# Shaping a minibinder against a Pediococcus PTS subunit IIA

The starting design was a helical minibinder of 91 residues, set against PTS sugar transporter subunit IIA from Pediococcus. All structures and binding effects described here were computed, and none was measured in an experiment.

Target sequence: MDSDVKCAAFIDVKVAPQKEAALATTAELLANQWSIDGKELYTSFVNREAESSTGFGDGIAIPHAKVSGLEAPVVGILTYADPVEWAAIDEQPVSLAIALIVPTKADQVHLRLLSKLARKLVDHDYAEGLRRSAHDAAQLTKQVQQALAE

Starting design: SFEERAKELLASDTDEAIKRLLILIYAMYMILYDDDYLEYLLDEFEKKLKKMKDPELRRRLKRHFDDLRRGFRRRRRRRRRRRRRRRRRRR

Modelled complex:
């Protein structure tokens, strides 16, 4: 079931190197991809970010959001052409975002999927492998889908 | 498992292991891991932070740690209030 989560990858996305600009562009791309309200998605990303940074470490962020009008979880994978300041806990700028978007009222699914991603991302070798594949959309998608399937 | 990884990181006093421990605690907090285990790890991290050799890295990690601990304490207080309200409703 989690291996069936729809993913889309966007490579070398150009944004100003600030988190808000990166989240705005990310929301626009993913909203267009899955016909979601982009303004709601952006607001949801920003509201989550205000609680604490989603900058995980090793140049990776995991912005996550709940939105109305979505029937099943989706994952966006983005690499940024220029690293973005995200206030990550290792203070490394972010070049790769894994954005998890779930329906409103899907708290259990949200936590389960976020847990699977987080469990892999704390593994430095896995995180490094994702960064080495930053120009290969198919490989990035495969690696993220594998994490969700575990 | 998260706990196996935590034990590995707790066994080392290198600045890298201490940084990695904070990343792990943050991941576990984000996924709503057990409050008692998180409190244990936060307490252990604070001890490790005092052992760090690089003072610039220690200061930066301390800032993130303080923010994380405040968020954890707010969350734990909310859960304790919800538990007291449920107990007051029991026969």
């Amino acid at each position: 079931m989690d291996s069936d989560v729809k993913c889309a990858a966007f490579i070398d996305v150009k944004v100003a190197p600030q988190k808000e600009a990166a989240l705005a562009t990310t929301a626009e791309l993913l909203a267009n991809q899955w016909s979601i309200d982009g303004k709601e998605l952006y607001t949801s990303f920003v509201n989550r970010e205000a609680e604490s940074s989603t900058g995980f470490g090793d140049g990776i962020a995991i912005p996550h959001a709940k939105v109305s009008g979505l029937e099943a979880p989706v994952v966006g994978i983005l690499t940024y052409a220029d690293p973005v300041e995200w206030a990550a806990i290792d203070e490394q700028p972010v070049s790769l975002a894994i954005a998890l978007i779930v329906p409103t009222k899907a708290d259990q699914v949200h936590l389960r999927l976020l847990s699977k991603l987080a469990r892999k991302l704390v593994d430095h070798d896995y995180a490094e492998g994702l960064r080495r594949s930053a120009h290969d959309a198919a490989q990035l998608t495969k690696q993220v889908q594998q994490a969700l399937a575990e | 498992s998260f706990e196996e990884r935590a034990k590995e990181l707790l066994a080392s006093d290198t600045d890298e292991a201490i940084k990695r421990l904070l990343i792990l605690i943050y991941a576990m907090y984000m996924i709503l891991y057990d409050d008692d285990y998180l409190e244990y790890l936060l307490d252990e991290f604070e001890k490790k932070l005092k052992k760090m050799k690089d003072p610039e890295l220690r200061r930066r990690l301390k800032r993130h740690f303080d923010d994380l601990r405040r968020g954890f304490r707010r969350r734990r207080r909310r859960r304790r209030r919800r538990r007291r309200r449920r107990r007051r409703r029991r026969r």

The binder's second helix lay across the target, placing Ile23 and Ala27 on target Phe56, and Met30 and Ile31 on target Leu114. Binder Phe2 and Leu24 met target Val122, while Leu32, in a loop, covered target Leu111. Binder Arg20 formed a salt bridge with target Asp58, and Arg60, Arg63 and His64 of the fourth helix gathered around target Glu91.

Each variant was built on the best design so far and compared with it. Below, residues belong to the binder unless labelled as the target's.

## 1. Leu22Ile + Met30Asn

Leu22Ile + Met30Asn gave a predicted loss. Ile22 rested more fully on target Ile89, but Asn30 traded methionine's packing against target Ile62, His64 and Leu114 for a hydrogen bond to target Arg48. A short polar side chain probably covered this largely nonpolar patch poorly, although neither edit was tested alone.

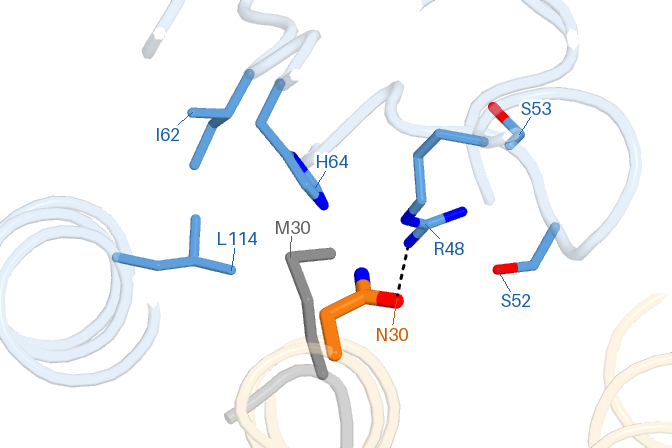
Met30Asn near target Arg48, Ile62, His64 and Leu114, with the old side chain gray, the new one orange and target residues blue. The close-ups each come from a single predicted structure, whose polar contacts are dashed; only those that persist from model to model count as bonds in the text.

## 2. Arg20Gln + Arg63Ile

The predicted effect of Arg20Gln + Arg63Ile was negative. Arg20 had paired with target Asp58 and leaned on target His124, and Arg63 had paired with target Glu91. Neither replacement kept a steady contact, so removing positive charge beside these acids plausibly mattered.

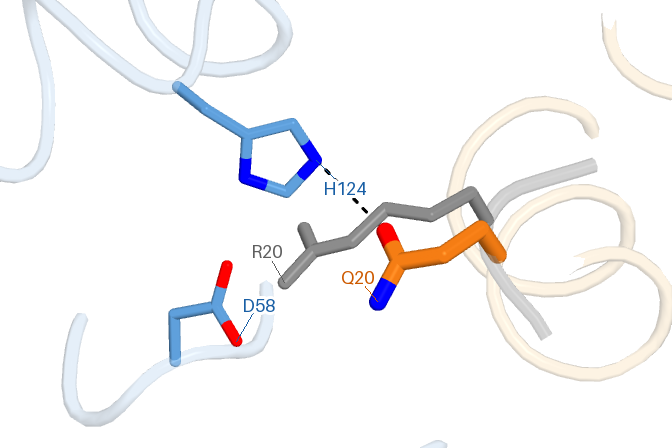
Arg20Gln with target Asp58 and His124.

## 3. Arg20Leu

Arg20Leu produced a predicted loss. Leucine lost touch with target Asp58 and His124, and its hydrocarbon side chain offered neither a polar partner. The starting design remained the best so far.

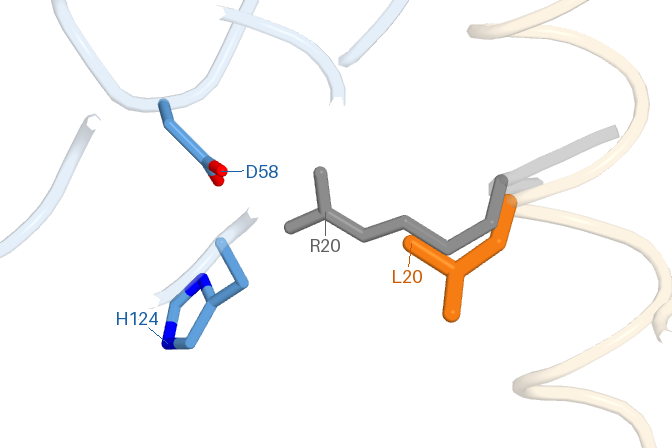
Arg20Leu beside target Asp58 and His124.

## 4. Arg63Glu + His64Arg

Arg63Glu + His64Arg brought a predicted gain, and both edits were carried forward. Glu63 gave up the salt bridge to target Glu91, but Arg64 formed one in place of histidine's hydrogen bond and still packed against target Ile89. Position 64 may be the better place for that charge, since arginine's long stem could also cover nonpolar surface there.

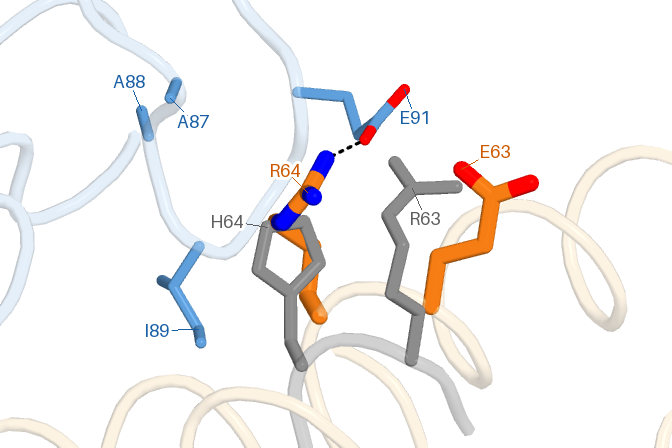
Arg63Glu + His64Arg with target Ala87, Ala88, Ile89 and Glu91.

## 5. Arg20Gln

Made alone on the updated design, Arg20Gln left predicted binding about the same and was not kept. Glutamine lost the contacts with target His124 but replaced the salt bridge to target Asp58 with a hydrogen bond. A neutral polar group apparently sufficed in this setting.

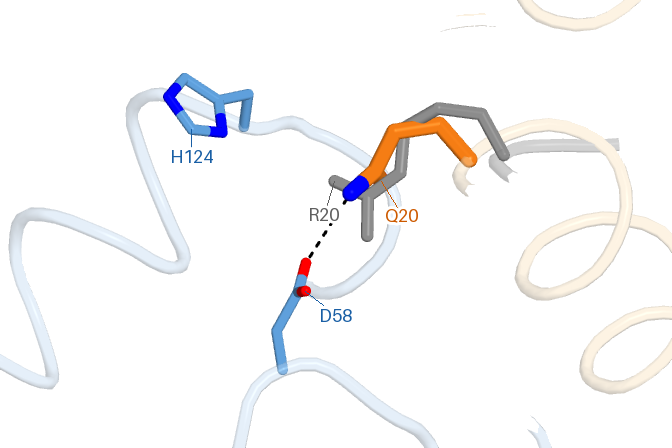
Arg20Gln shown against target Asp58 and His124.

## 6. Lys19Gln + Arg20Glu + Leu61Phe + Arg64Ala

A large predicted loss followed Lys19Gln + Arg20Glu + Leu61Phe + Arg64Ala. The binder adopted a different pose, with Glu20 pairing with target Arg119. Position 19 lost target Asp90, position 64 lost target Ile89 and Glu91, and Phe61 made no lasting contact. Stripping positive charge from a face that met acidic residues was a likely cause, though no single edit could be blamed.

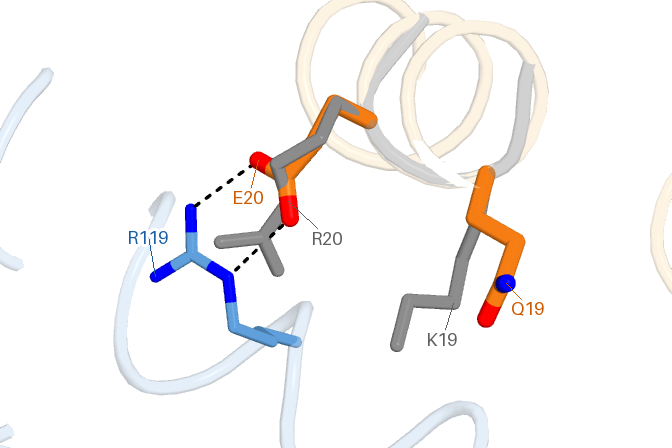
Arg20Glu and Lys19Gln with target Arg119, the old binder laid onto the new pose.

## 7. Ile31Leu

Ile31Leu had a neutral predicted effect and was set aside. Leucine sat against target Leu114 and Ser115 as isoleucine had, suggesting that the position of the branch mattered little.

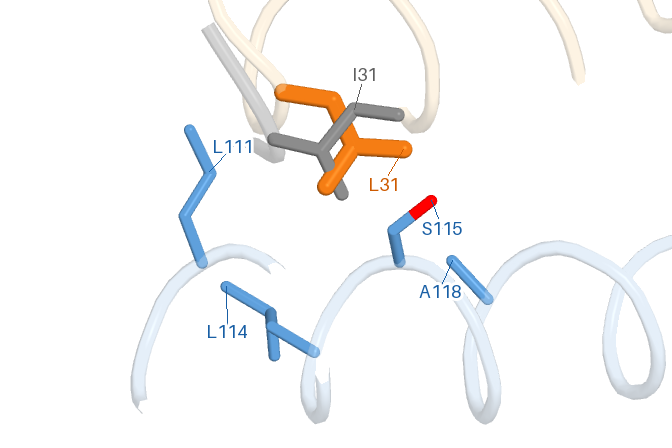
Ile31Leu among target Leu111, Leu114, Ser115 and Ala118.

## 8. Leu22Phe

With Leu22Phe, the prediction was essentially unchanged, and leucine stayed. The ring packed against target Ile89 just as leucine had. Meanwhile Arg64 exchanged its salt bridge to target Glu91 for hydrogen bonds to the backbone of target Ala87 and Ala88, perhaps an even trade.

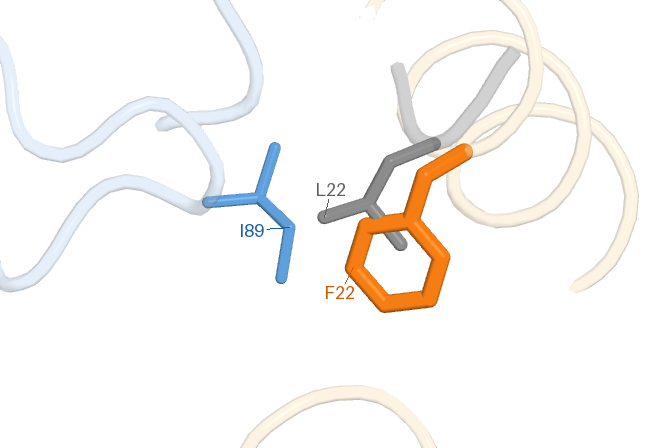
Leu22Phe next to target Ile89.

## 9. Leu24Met + Arg75Gln

Leu24Met + Arg75Gln yielded neither a predicted gain nor a loss, so neither edit was retained. Methionine preserved the nonpolar contact with target Val122, and position 75 had no steady contact before or after.

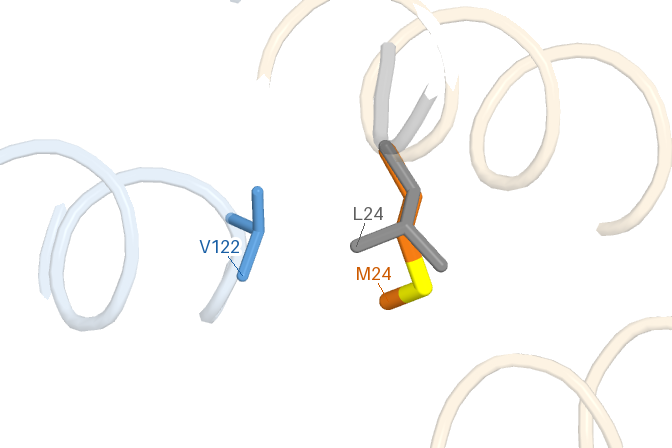
Leu24Met next to target Val122.

## 10. Leu24Pro + Tyr29Phe

For Leu24Pro + Tyr29Phe, the predicted effect was strongly negative. The binder could no longer be placed reliably on the target. Leu24 had rested on target Val122, whereas Tyr29 had only grazed target Ser52. Proline was the likelier culprit, because it lacks the backbone hydrogen that a helix needs and could have distorted the main binding helix.

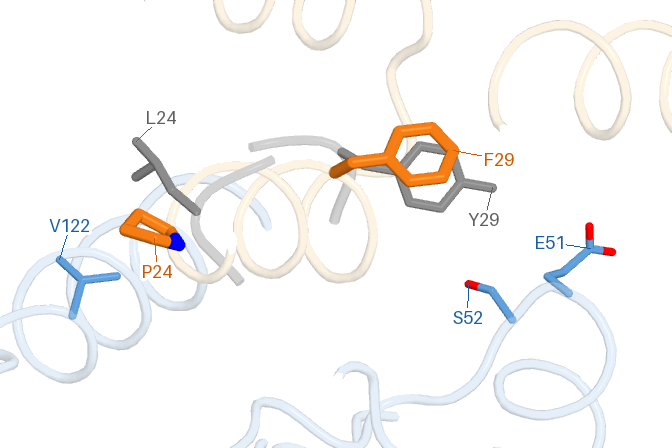
Leu24Pro + Tyr29Phe with target Glu51, Ser52 and Val122.

## 11. Lys19Arg

Lys19Arg gave a predicted gain and joined the best design so far. Lysine had only packed against target Asp90. Arginine kept that contact and formed salt bridges with target Asp58 and Asp90. Since the charge was unchanged, the benefit probably came from the reach and broad hydrogen-bonding end of arginine.

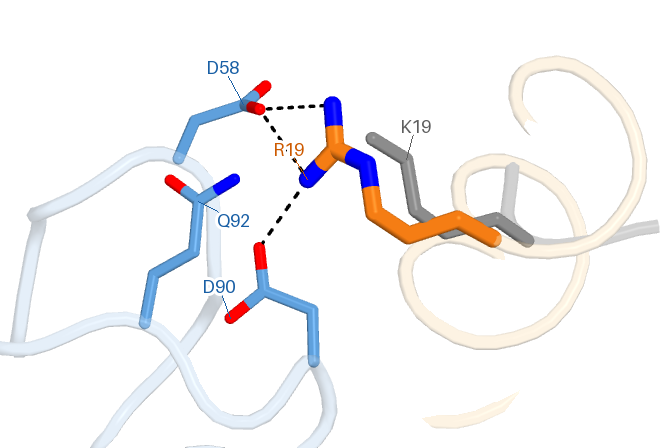
Lys19Arg with target Asp58, Asp90 and Gln92.

## 12. Ile31Val

Ile31Val made no appreciable difference to predicted binding and was not adopted. The smaller valine still reached target Leu114 and Ser115, again pointing to a site that accepted several aliphatic shapes.

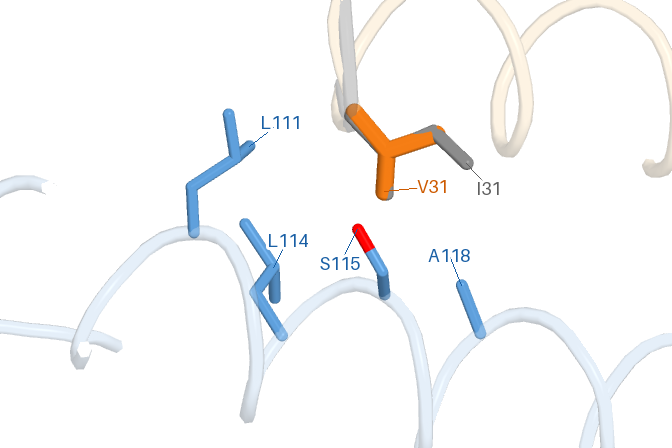
Ile31Val among target Leu111, Leu114, Ser115 and Ala118.

## 13. Arg19Asn + Met30Leu + Arg60Glu + Arg64Asn

Arg19Asn + Met30Leu + Arg60Glu + Arg64Asn led to a large predicted loss. No dependable pose emerged, so new contacts could not be read. The edits removed arginines that had paired with target Asp58, Asp90 and Glu91, and put an acid where Arg60 had met target Glu91. Lost charge complementarity was a reasonable explanation, but the effect of replacing Met30, which had lain on target Thr54 and Phe56, remained unknown.

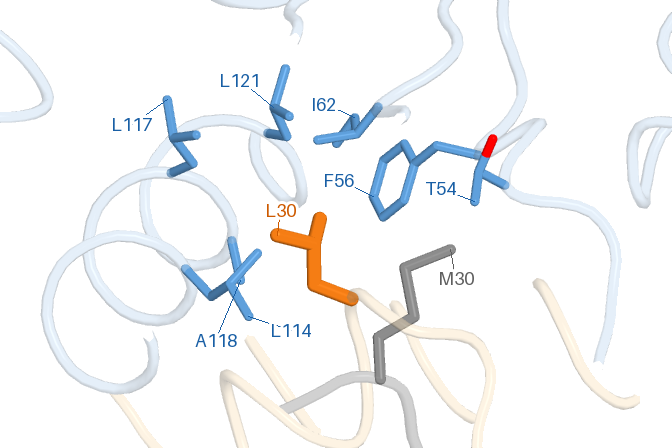
Met30Leu with target Thr54, Phe56, Ile62 and Leu114.

## 14. Phe2Asn + Ile23His + Ala27Phe + Leu32Met

The predicted effect of Phe2Asn + Ile23His + Ala27Phe + Leu32Met was sharply negative. Asn2 let go of target Ala118, Arg119 and Val122, which Phe27 now touched along with target Phe56. His23 hydrogen-bonded to the backbone of target Phe56 instead of packing against that residue, and Met32 stayed on target Leu111. The pose shifted and Arg19 lost its salt bridges, possibly because added bulk displaced the helix.

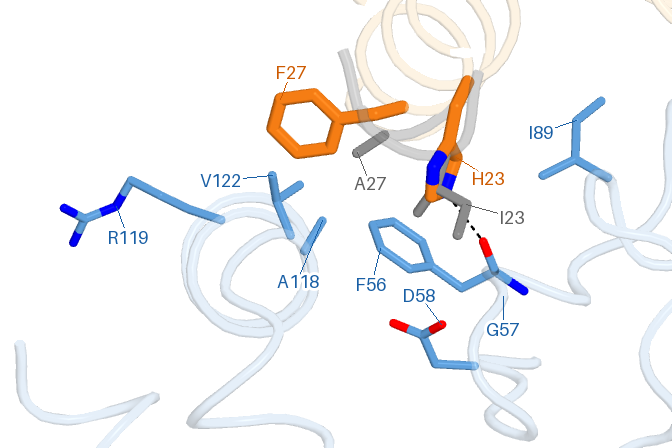
Ile23His and Ala27Phe with target Phe56, Ile89, Ala118, Arg119 and Val122.

## 15. Leu22Tyr + Leu32Thr

Leu22Tyr + Leu32Thr caused a large predicted loss. Tyr22 still met target Ile89, but Thr32 scarcely reached target Leu111, and Arg19 lost its salt bridge to target Asp58. Since a ring had been tolerated at position 22, suspicion fell on the smaller, more polar threonine, although tyrosine's hydroxyl could also have contributed.

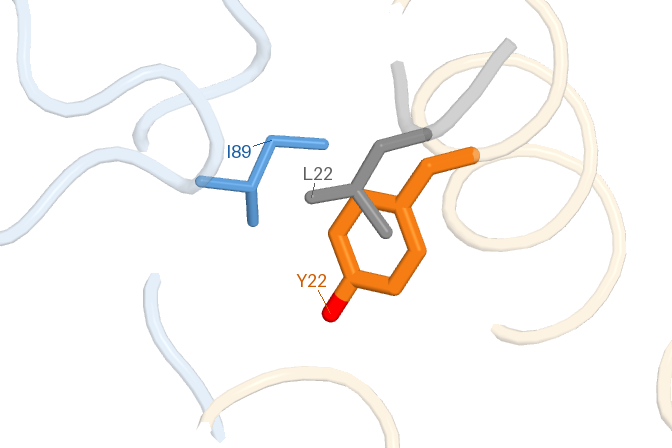
Leu22Tyr beside target Ile89.

## 16. Arg20Phe

Arg20Phe resulted in a large predicted loss. Arginine had hydrogen-bonded to and packed against target His124, whereas phenylalanine lay against target Arg119 in a different binding pose. Together with the leucine and glutamine variants, this suggested that position 20 was poorly suited to a hydrophobic side chain.

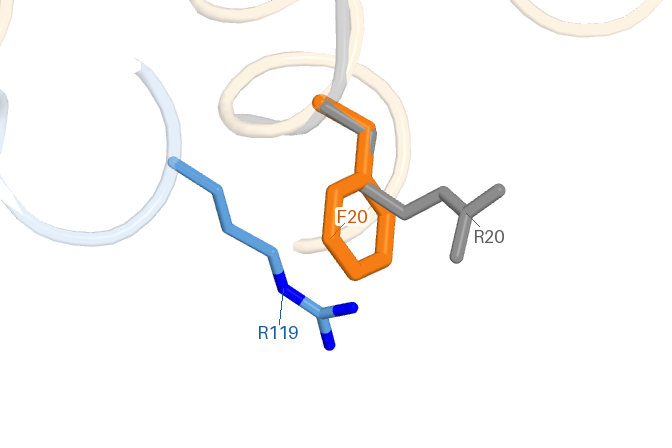
Arg20Phe with target Arg119, the old binder laid onto the new pose.

## 17. Arg20Gln + Tyr26Phe + Leu57Tyr + Arg58Gln

Arg20Gln + Tyr26Phe + Leu57Tyr + Arg58Gln delivered a predicted gain, and all were kept. Phe26 gave up tyrosine's hydrogen bond to the backbone of target Ser53, stayed on target Ile89 and now packed against target Phe56. Where Leu57 had made no steady contact, Tyr57 lay against target Asp90 and hydrogen-bonded to its backbone. Gln20 only brushed target His124, and position 58 stayed out of contact. Positions 26 and 57 were thus plausible sources of the gain, but neither was isolated.

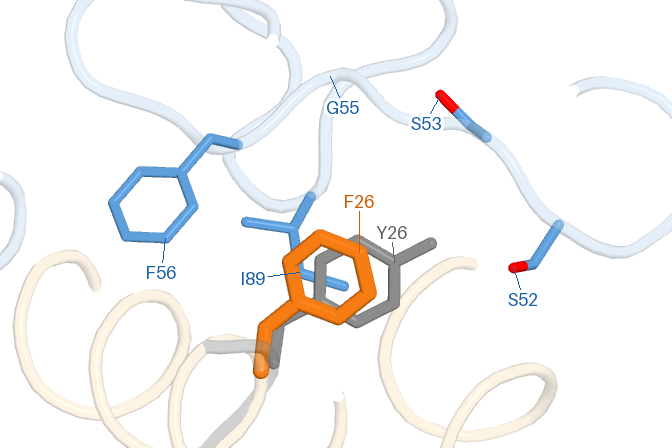
Tyr26Phe with target Ser52, Ser53, Gly55, Phe56 and Ile89.

## The final design

Variant 17 was the best overall, with a confidently modelled interface and a large predicted gain over the start. It carried Lys19Arg + Arg20Gln + Tyr26Phe + Leu57Tyr + Arg58Gln + Arg63Glu + His64Arg.

Final sequence: SFEERAKELLASDTDEAIRQLLILIFAMYMILYDDDYLEYLLDEFEKKLKKMKDPEYQRRLKERFDDLRRGFRRRRRRRRRRRRRRRRRRR

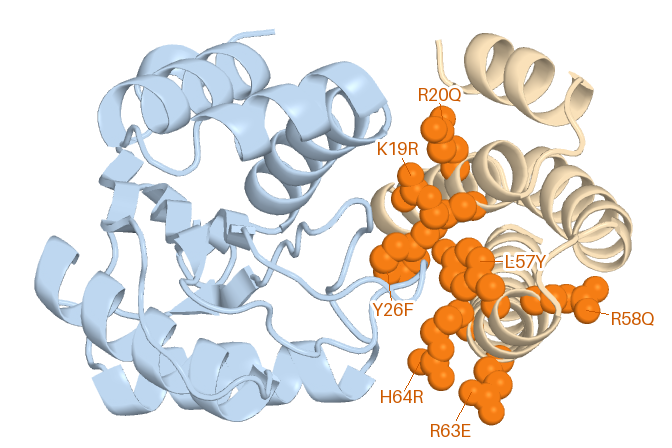
The whole final complex, with the target pale blue, the binder pale orange and side chains that differ from the start as orange spheres.

## What this target wants from a binder

The predictions favor a nonpolar binder face beside a cluster of arginines. Ile23, Phe26, Ala27 and Met30 covered target Phe56, while Leu22, Phe26 and Leu68 met target Ile89. Phe2 and Leu24 held target Val122, and Leu32 held target Leu111. Similar hydrophobic side chains were tolerated at positions 22, 24 and 31.

For target Asp58, Asp90 and Glu91, the predictions favor arginine at binder positions 19, 60 and 64, with the clearest evidence at 19. Tyr57 offered a further hydrogen bond to this region, and position 20 suited arginine or glutamine.

The predictions argue against leucine or phenylalanine at position 20. Less certainly, because these edits came in combinations, they also disfavor removing the arginine cluster, proline in the second helix, added bulk at 23 and 27, and small polar residues at 2, 30 and 32.